Design review: a nanobody against a PemK/MazF family toxin

The target was a bacterial PemK/MazF family toxin from a type II toxin-antitoxin system, or possibly one domain of it. Its site combined several loops with a short helical stretch and the neighbouring strands.

Target sequence: MTSRSPSPPAPAPSCLPTSRRKPGPAPWVSTKARPGEVWFADLGLAAKNRPVLVLAVPNENDARSLVVVAPLTSQIRNLRGEVALGPLPWLPKLSAVNVQGLASFDPSYLARKMGQLDSRRLAAVKDALRDLLDL

Starting nanobody (VHH): QVQLQESGGGLVQAGGSLRLSCAASGRTSGILRMGWFRQAPGTEREFVAAIFWSVGSTYYADSVKGRFTISIDKAKNTVYLQMNSLKPEDTAVYYCAALVPINRYSPLEYWGQGTQVTVSS

Structure prediction before any mutation:
Amino acid sequence: MTSRSPSPPAPAPSCLPTSRRKPGPAPWVSTKARPGEVWFADLGLAAKNRPVLVLAVPNENDARSLVVVAPLTSQIRNLRGEVALGPLPWLPKLSAVNVQGLASFDPSYLARKMGQLDSRRLAAVKDALRDLLDL
Amino acid sequence: QVQLQESGGGLVQAGGSLRLSCAASGRTSGILRMGWFRQAPGTEREFVAAIFWSVGSTYYADSVKGRFTISIDKAKNTVYLQMNSLKPEDTAVYYCAALVPINRYSPLEYWGQGTQVTVSS
């Protein structure tokens, strides 16, 4: 799982050679998420270490390489846009997917795969998304 | 800004060991990963090892698996590379790198200035 793609980026303010925003194999080791997977995301900001459901991943040729996700919440309020998941063996707290929290970020923010939703749960999330987006 | 300072490089005989350290300072909250790369003269910089800061997962280049170990001390904001069974082929400048979010969409790479490792036969 090694990559030799990254050009040597300069460490100092006068950087040379250039680094890409997405260093090497996506990032220094591939985090090849697939739609339907739930990952622990590490956004590096105070409120943001939480599970997210991956809804879309970039194609290899895309100029923008962002994943599209919806966060999980353990504070289930049965609101529009919440899709309760029920118990799953890889999910320590009962959670819902919050489709109103739809967001995108660089795939390097995905830290660890937790599991994958079955087709029934994923379909329920997709239905909630269609309702949210009027599609 | 994040600053990375490597230490621990030097001259060692083949079969020997060295331990590299890289201390991160500045705005270090939110580091996603840290890693080590190396570059020998006339070659492209190559990946050596990386560690995911929050979850601790480690990854290694095939050429160093079983010989090198990456680890962290979060209290000191420091990443280490323990290099055992060193070979002349390991001779290179070793660079520490950190991947740090600057916003939700674009992490930025920070790099140290490098430390020379020379393995004599």
């Amino acid at each position: 799982m090694t990559s030799r793609s990254p050009s040597p980026p300069a460490p100092a303010p006068s950087c040379l050679p250039t680094s890409r925003r997405k260093p090497g194999p996506a990032p220094w080791v591939s985090t090849k998420a697939r739609p339907g997977e739930v990952w622990f995301a590490d956004l590096g900001l105070a409120a943001k270490n939480r599970p997210v459901l991956v809804l879309a991943v970039p194609n290899e040729n895309d100029a923008r390489s962002l994943v599209v996700v919806a966060p999980l919440t353990s504070q289930i309020r049965n609101l529009r846009g919440e899709v309760a998941l029920g118990p799953l063996p890889w999910l320590p707290k009962l959670s819902a997917v919050n489709v109103q929290g739809l967001a995108s970020f660089d795939p390097s923010y995905l830290a660890r795969k937790m599991g994958q939703l079955d087709s029934r749960r994923l379909a329920a999330v997709k239905d909630a998304l269609r309702d949210l987006l009027d599609l | 800004q994040v600053q990375l300072q490597e230490s621990g490089g030097g001259l060692v005989q083949a079969g020997g060991s060295l331990r590299l350290s890289c201390a991160a300072s500045g705005r270090t909250s939110g580091i996603l990963r840290m890693g080590w790369f190396r570059q020998a003269p006339g070659t492209e910089r190559e990946f050596v090892a990386a560690i995911f800061w929050s979850v601790g997962s480690t990854y290694y280049a095939d050429s160093v698996k079983g010989r090198f170990t990456i680890s962290i001390d979060k209290a000191k904001n420091t990443v280490y590379l323990q290099m055992n069974s060193l070979k002349p082929e390991d001779t290179a400048v070793y660079y520490c790198a950190a991947l740090v979010p600057i916003n939700r969409y674009s992490p930025l790479e920070y790099w140290g200035q490098g430390t020379q490792v020379t393995v004599s036969s």

Residues are numbered sequentially along each chain, without an antibody scheme. At the start, the binder's framework, CDR1 and CDR3 surrounded target Trp28, CDR2 reached target Asp42 and Ala111, and CDR3 lay against target Tyr109. Every structure and change in binding described here was computed, and none was measured.

1. The binder bearing isoleucine 31 to phenylalanine was predicted to stick to the target about as well as the starting design. Although the pose moved, neither side chain at this CDR1 position made lasting contact with the target, so the ring apparently had nothing to engage. The starting design remained the current lead.

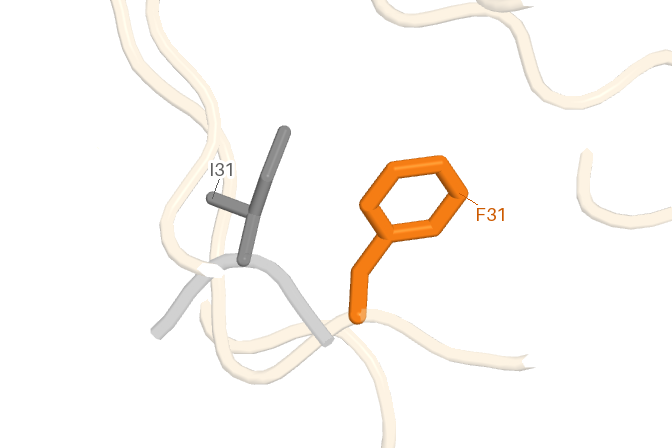
Isoleucine 31 to phenylalanine, with the old side chain gray and the new one orange; target residues, blue in the close-ups, were too distant to draw here. Only one of the repeated predictions is pictured each time, with dashes for its possible hydrogen bonds; some don't hold up in repeat predictions, and the text doesn't count them.

2. The phenylalanine 52 to asparagine variant was expected to keep roughly the affinity of the current lead. Both CDR2 residues rested against target Ala111, and in an altered pose the asparagine and binder Ser57 hydrogen-bonded to its backbone. These polar contacts may have made up for the missing ring. The mutation was not kept.

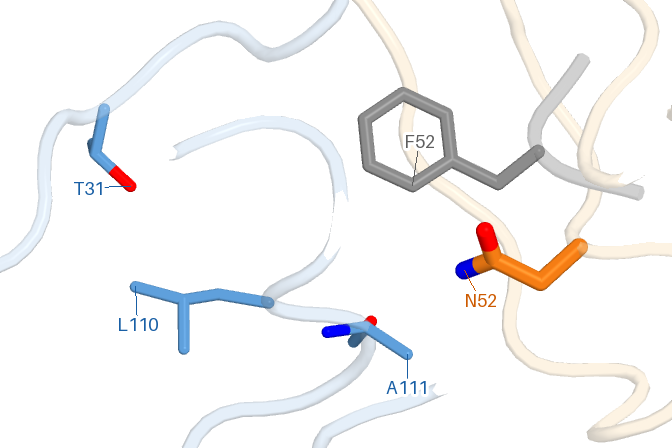
Phenylalanine 52 to asparagine, with target Thr31, Leu110 and Ala111.

3. Changing tyrosine 59 to asparagine pushed predicted binding upward, and the variant became the current lead. The CDR2 tyrosine had leaned on target Val29, whereas asparagine only grazed target Trp28, Val29, Ser30 and Ala111. As the binder resettled, its Arg33 traded packing against target Ser108 for a hydrogen bond to the target's Trp28 backbone, and its Phe52 reached target Asp42 and Tyr109. The smaller residue probably helped by letting its neighbours fit better.

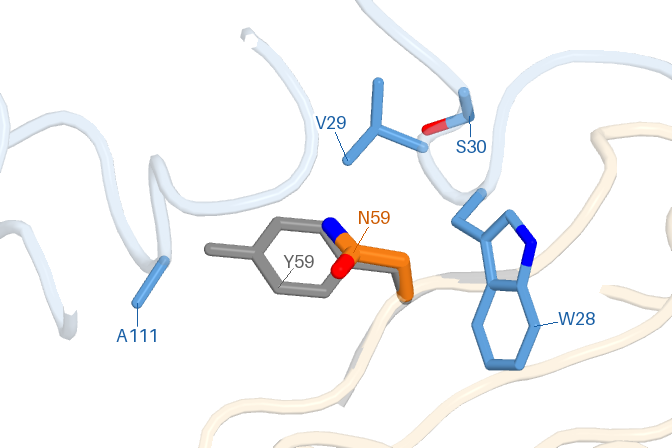
Tyrosine 59 to asparagine, with the old binder laid onto the new pose beside target Trp28, Val29, Ser30 and Ala111.

4. With phenylalanine 52 to tyrosine, the modelled grip on the target tightened, and the mutation was carried forward. Phenylalanine had touched target Asp42, Tyr109, Leu110 and Ala111. Tyrosine sat against target Ser108, Leu110 and Ala111 and hydrogen-bonded to the backbone of Ser108 and Leu110, which suggests that its hydroxyl anchored an already useful ring. Binder Arg33 moved its backbone bond from target Trp28 to Val29, while binder Val55 and Ser57 gained packing and a hydrogen bond, respectively, at target Ala111.

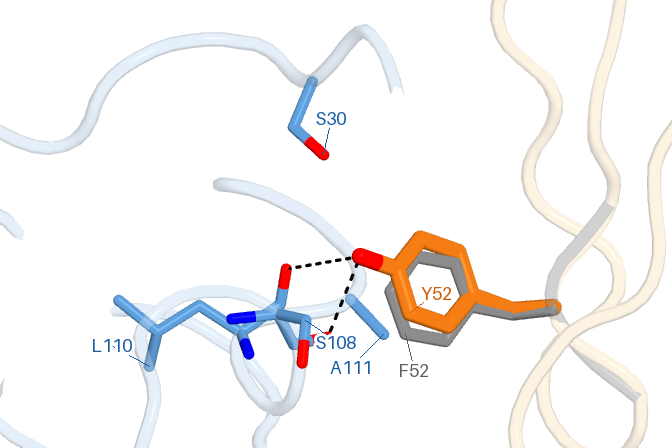
Phenylalanine 52 to tyrosine, with the old binder laid onto the new pose beside target Ser30, Ser108, Leu110 and Ala111.

5. The binder with tyrosine 52 to serine was predicted to underperform the current lead by a wide margin. Serine bonded to target Asp42 in place of the tyrosine's packing and backbone bonds. The binder shifted, and its Val55 and Ser57 let go of target Ala111. New contacts from binder Leu32 and Arg33 did not compensate. A hydroxyl apparently needed the ring's reach and bulk, and Tyr52 stayed.

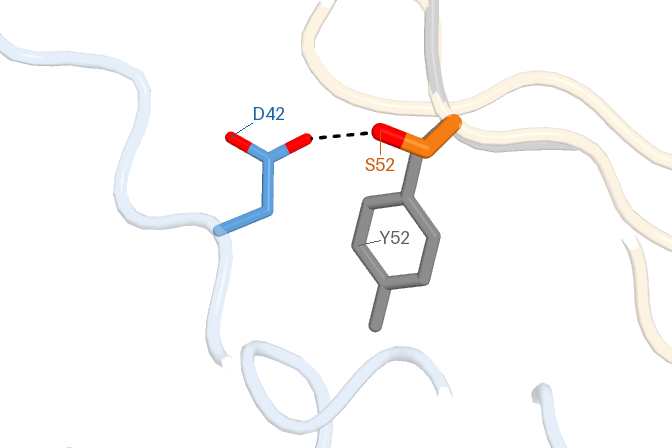
Tyrosine 52 to serine, with the old binder laid onto the new pose beside target Asp42.

6. The binder bearing proline 101 to asparagine stuck far worse than the current lead in the prediction, and was dropped. This CDR3 proline had nestled against target Gly44, Leu45 and Tyr109. The variant could not be placed reliably, so its contacts were unknown. Proline may have both stiffened the loop and supplied a nonpolar surface that asparagine could not replace.

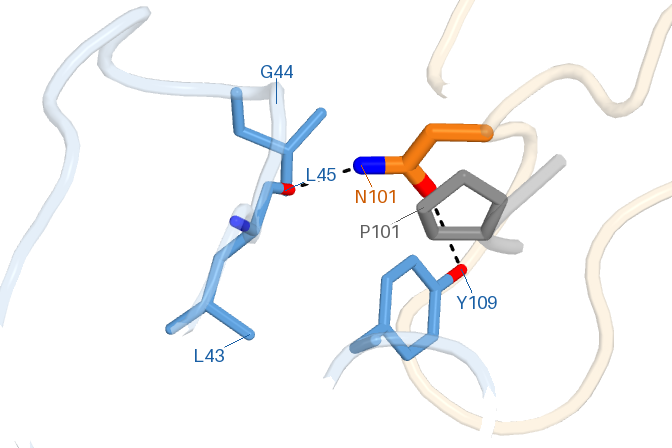
Proline 101 to asparagine, with target Leu43, Gly44, Leu45 and Tyr109.

7. The tyrosine 105 to proline variant was expected to retain about the same affinity. Proline preserved this CDR3 position's contact with target Leu66 and added a main-chain hydrogen bond with target Asp106. However, binder Pro101, Asn103 and Arg104 lost contacts with target Leu45, Tyr109 and Phe105, respectively. Gain and losses seemed to cancel, and the current lead stood.

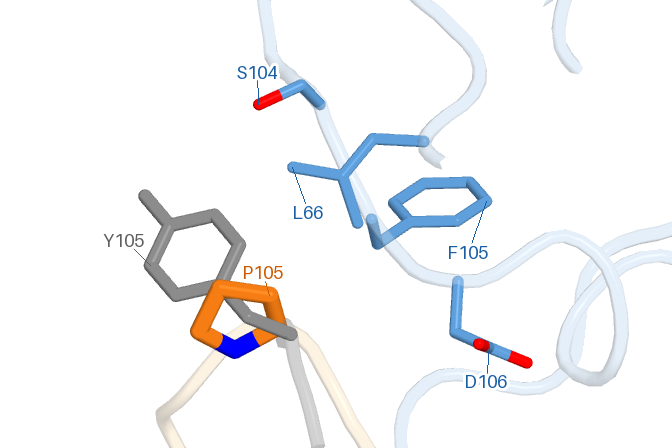
Tyrosine 105 to proline, with target Leu66, Ser104, Phe105 and Asp106.

8. Changing serine 57 to arginine pushed computed binding sharply downward, so serine stayed. Either residue at this CDR2 position hydrogen-bonded to the backbone of target Ala111, but the pose changed with arginine. Binder Tyr52 lost its bond to target Ser108, binder Phe47 left target Val29, and binder Arg33 swung from there to target Trp28 and Ser108. The long, charged side chain probably fitted only at its neighbours' expense.

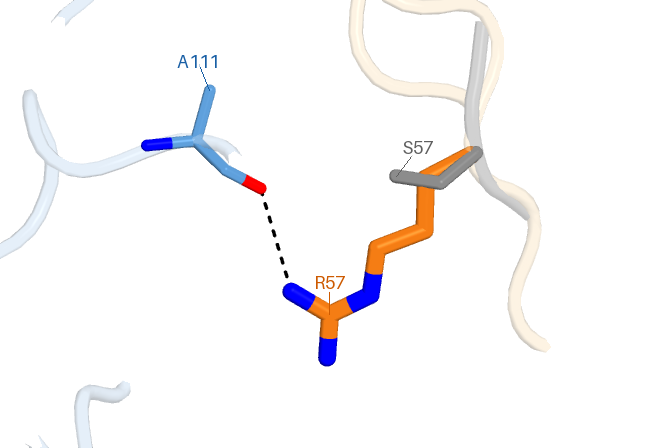
Serine 57 to arginine, with the old binder laid onto the new pose beside target Ala111.

9. The predicted grip of the tyrosine 52 to arginine variant loosened greatly, and it was set aside. No dependable pose emerged to compare with the tyrosine's contacts at target Ser108, Leu110 and Ala111. Arginine offers length and hydrogen-bond donors, but a flexible, charged chain was presumably a poor substitute for a flat, neutral ring.

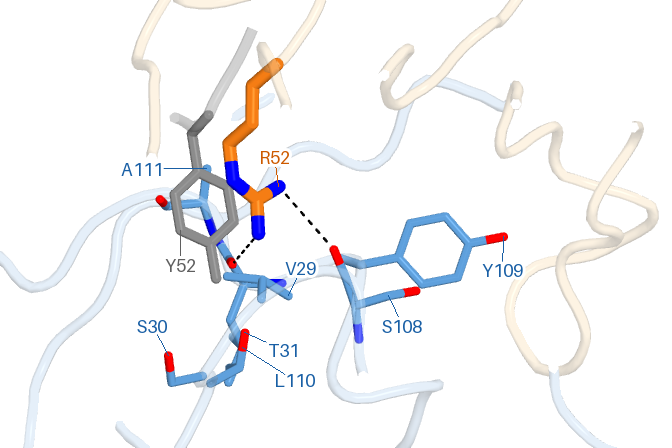
Tyrosine 52 to arginine, with target Val29 to Thr31 and Ser108 to Ala111.

10. The binder with both leucine 32 to tyrosine and arginine 33 to alanine fell far short of the current lead in predicted binding. In a displaced pose, CDR1 position 32 kept target Tyr109 but exchanged packing against target Asp42 for a hydrogen bond to target Ser108. Alanine still touched target Trp28 but lacked the arginine's bonds to target Val29 and Ser30. Binder Val55 and Glu109 also lost contacts with target Ala111 and Trp28, respectively. Neither mutation could be blamed alone, and neither was kept.

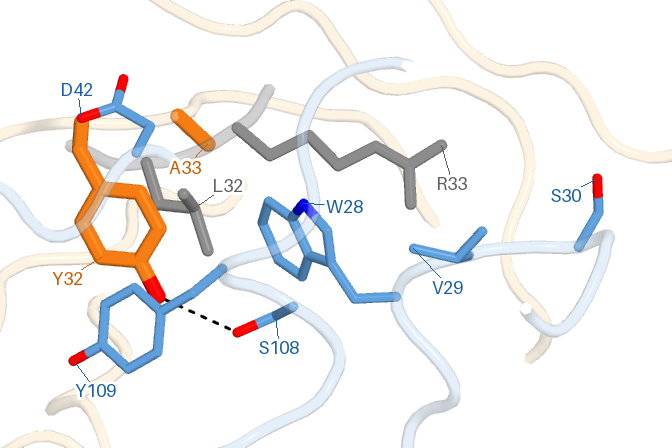
Leucine 32 to tyrosine and arginine 33 to alanine, with target Trp28, Val29, Ser30, Asp42, Ser108 and Tyr109.

11. The binder bearing serine 57 to threonine was predicted to stick better than the current lead, and replaced it. Threonine preserved the hydrogen bond to the backbone of target Ala111, and binder Leu32 gained contact with target Ser108. The branched side chain may have held its hydroxyl more steadily, though the unchanged local contacts did not explain the gain.

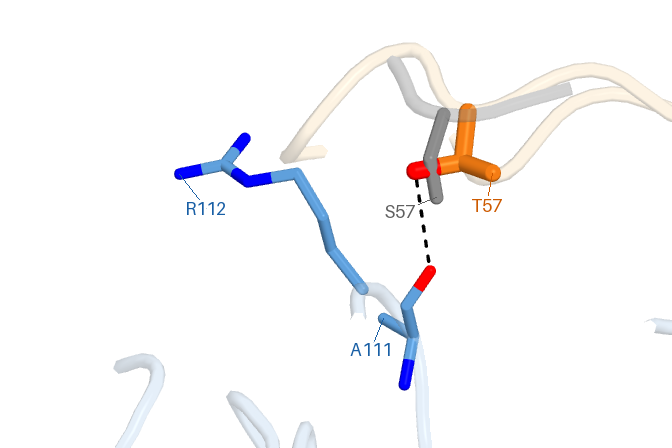
Serine 57 to threonine, with target Ala111 and Arg112.

12. The leucine 32 to valine variant was expected to lose a great deal of affinity, and leucine stayed. Leucine had spanned target Asp42, Ser108 and Tyr109, while valine reached only Asp42. The pose moved, and binder Asn59 came away from target Ser30. Being hydrophobic was apparently not enough, as the shorter side chain missed the target's helical stretch.

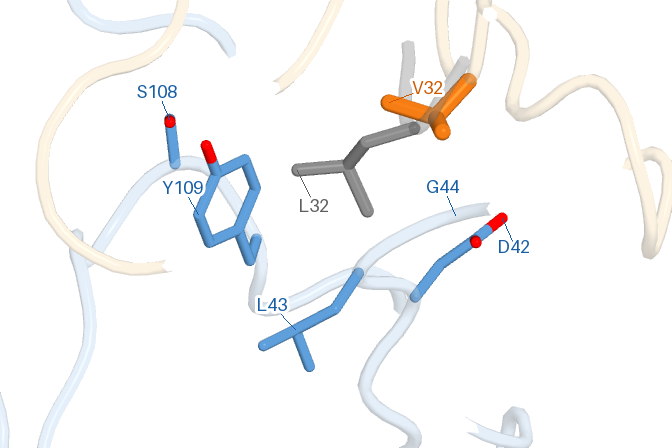
Leucine 32 to valine, with target Asp42, Leu43, Gly44, Ser108 and Tyr109.

13. Changing serine 54 to aspartate moved predicted binding basically nowhere, leaving the current lead in place. The CDR2 serine had hydrogen-bonded to target Asn49, whereas aspartate put a negative charge near the likewise negative target Asp42. Binder Arg33 gained a bond to target Ser30, while binder Phe37 and Asn59 lost packing against target Ala26 and Ser30, respectively. These contacts did not clearly explain why the like charges were tolerated.

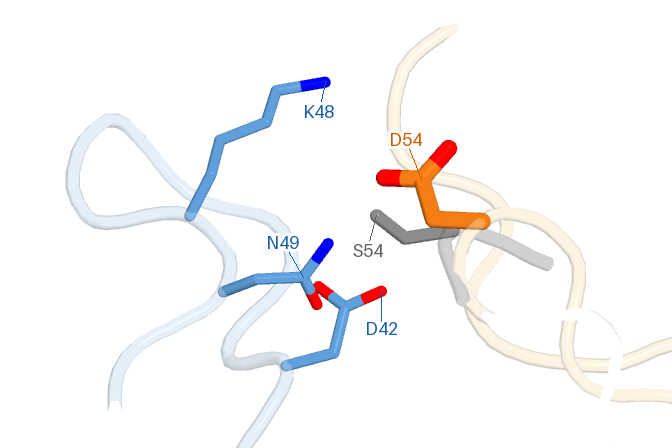
Serine 54 to aspartate, with target Asp42, Lys48 and Asn49.

14. With threonine 57 to valine and tyrosine 110 to glutamine, the modelled grip loosened severely, and both were discarded. The variant had no trustworthy pose. Valine resembles threonine in shape but lacks the hydroxyl for bonding to the backbone of target Ala111, a plausible cause. Binder Tyr110 in CDR3 had made no stable target contact but might have supported its own loop, so the cause remained unresolved.

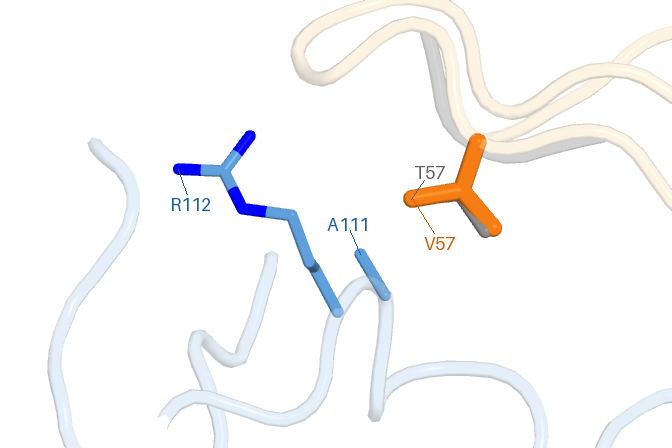
Threonine 57 to valine, with the variant laid onto the earlier design's pose beside target Ala111 and Arg112.

15. The binder with methionine 34 to isoleucine and serine 54 to arginine was predicted to outbind the current lead, and both mutations were carried forward. CDR1 position 34 only brushed target Trp28 before and after. Position 54 exchanged its hydrogen bond to target Asn49 for a salt bridge with target Asp42, as the pose adjusted and binder Asn59 left target Ser30. The charge pairing may have helped, but it was never tested alone, and the tolerance of aspartate there argued against a purely electrostatic account.

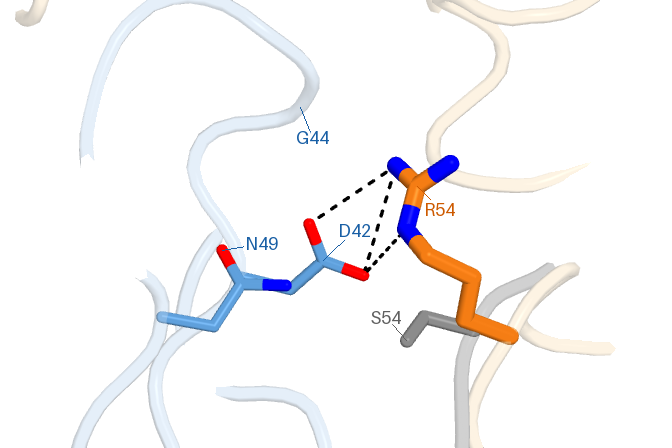
Serine 54 to arginine, with target Asp42, Gly44 and Asn49.

16. The binder bearing tyrosine 110 to phenylalanine was predicted to stick about as well as the current lead, and was not adopted. Neither CDR3 ring engaged the target consistently, so the hydroxyl appeared dispensable. In the binder's framework, Arg45 gained contact with target Pro25 while Phe37 lost it with target Ala26.

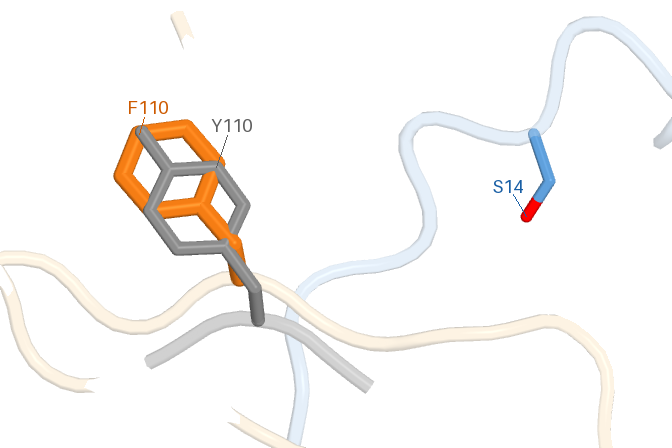
Tyrosine 110 to phenylalanine, with target Ser14.

The best design came from step 15. It carried methionine 34 to isoleucine, phenylalanine 52 to tyrosine, serine 54 to arginine, serine 57 to threonine and tyrosine 59 to asparagine. Its predicted binding was far better than the starting design's, and its interface was modelled with confidence.

Final sequence: QVQLQESGGGLVQAGGSLRLSCAASGRTSGILRIGWFRQAPGTEREFVAAIYWRVGTTNYADSVKGRFTISIDKAKNTVYLQMNSLKPEDTAVYYCAALVPINRYSPLEYWGQGTQVTVSS

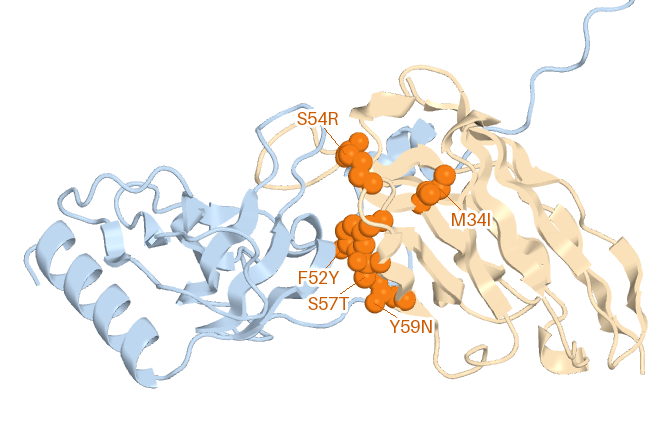
The whole final complex, with the target pale blue, the binder pale orange and the side chains that differ from the start as orange spheres.

Overall, the predictions favored a binder that enclosed target Trp28 and hydrogen-bonded to the target backbone from Ser108 to Ala111. Binder Arg33, Phe37, Phe47, Ala50, Ala97, Leu99 and Glu109 formed the enclosure, though none was varied alone. Along the backbone, the preference was for a hydroxyl-bearing aromatic ring at binder position 52 and a small, branched hydroxyl residue at 57, with asparagine preferred to bulky tyrosine at 59. Leucine at binder position 32 and proline at 101 suited the surface around target Tyr109. Binder Arg54, facing target Asp42, was favored in combination with binder Ile34.

The predictions argued against giving the binder serine or arginine at 52, arginine at 57, valine at 32 or asparagine at 101, and against the paired mutations that removed its Arg33 or Thr57. The single substitutions tried at binder positions 31, 105 and 110 made little predicted difference.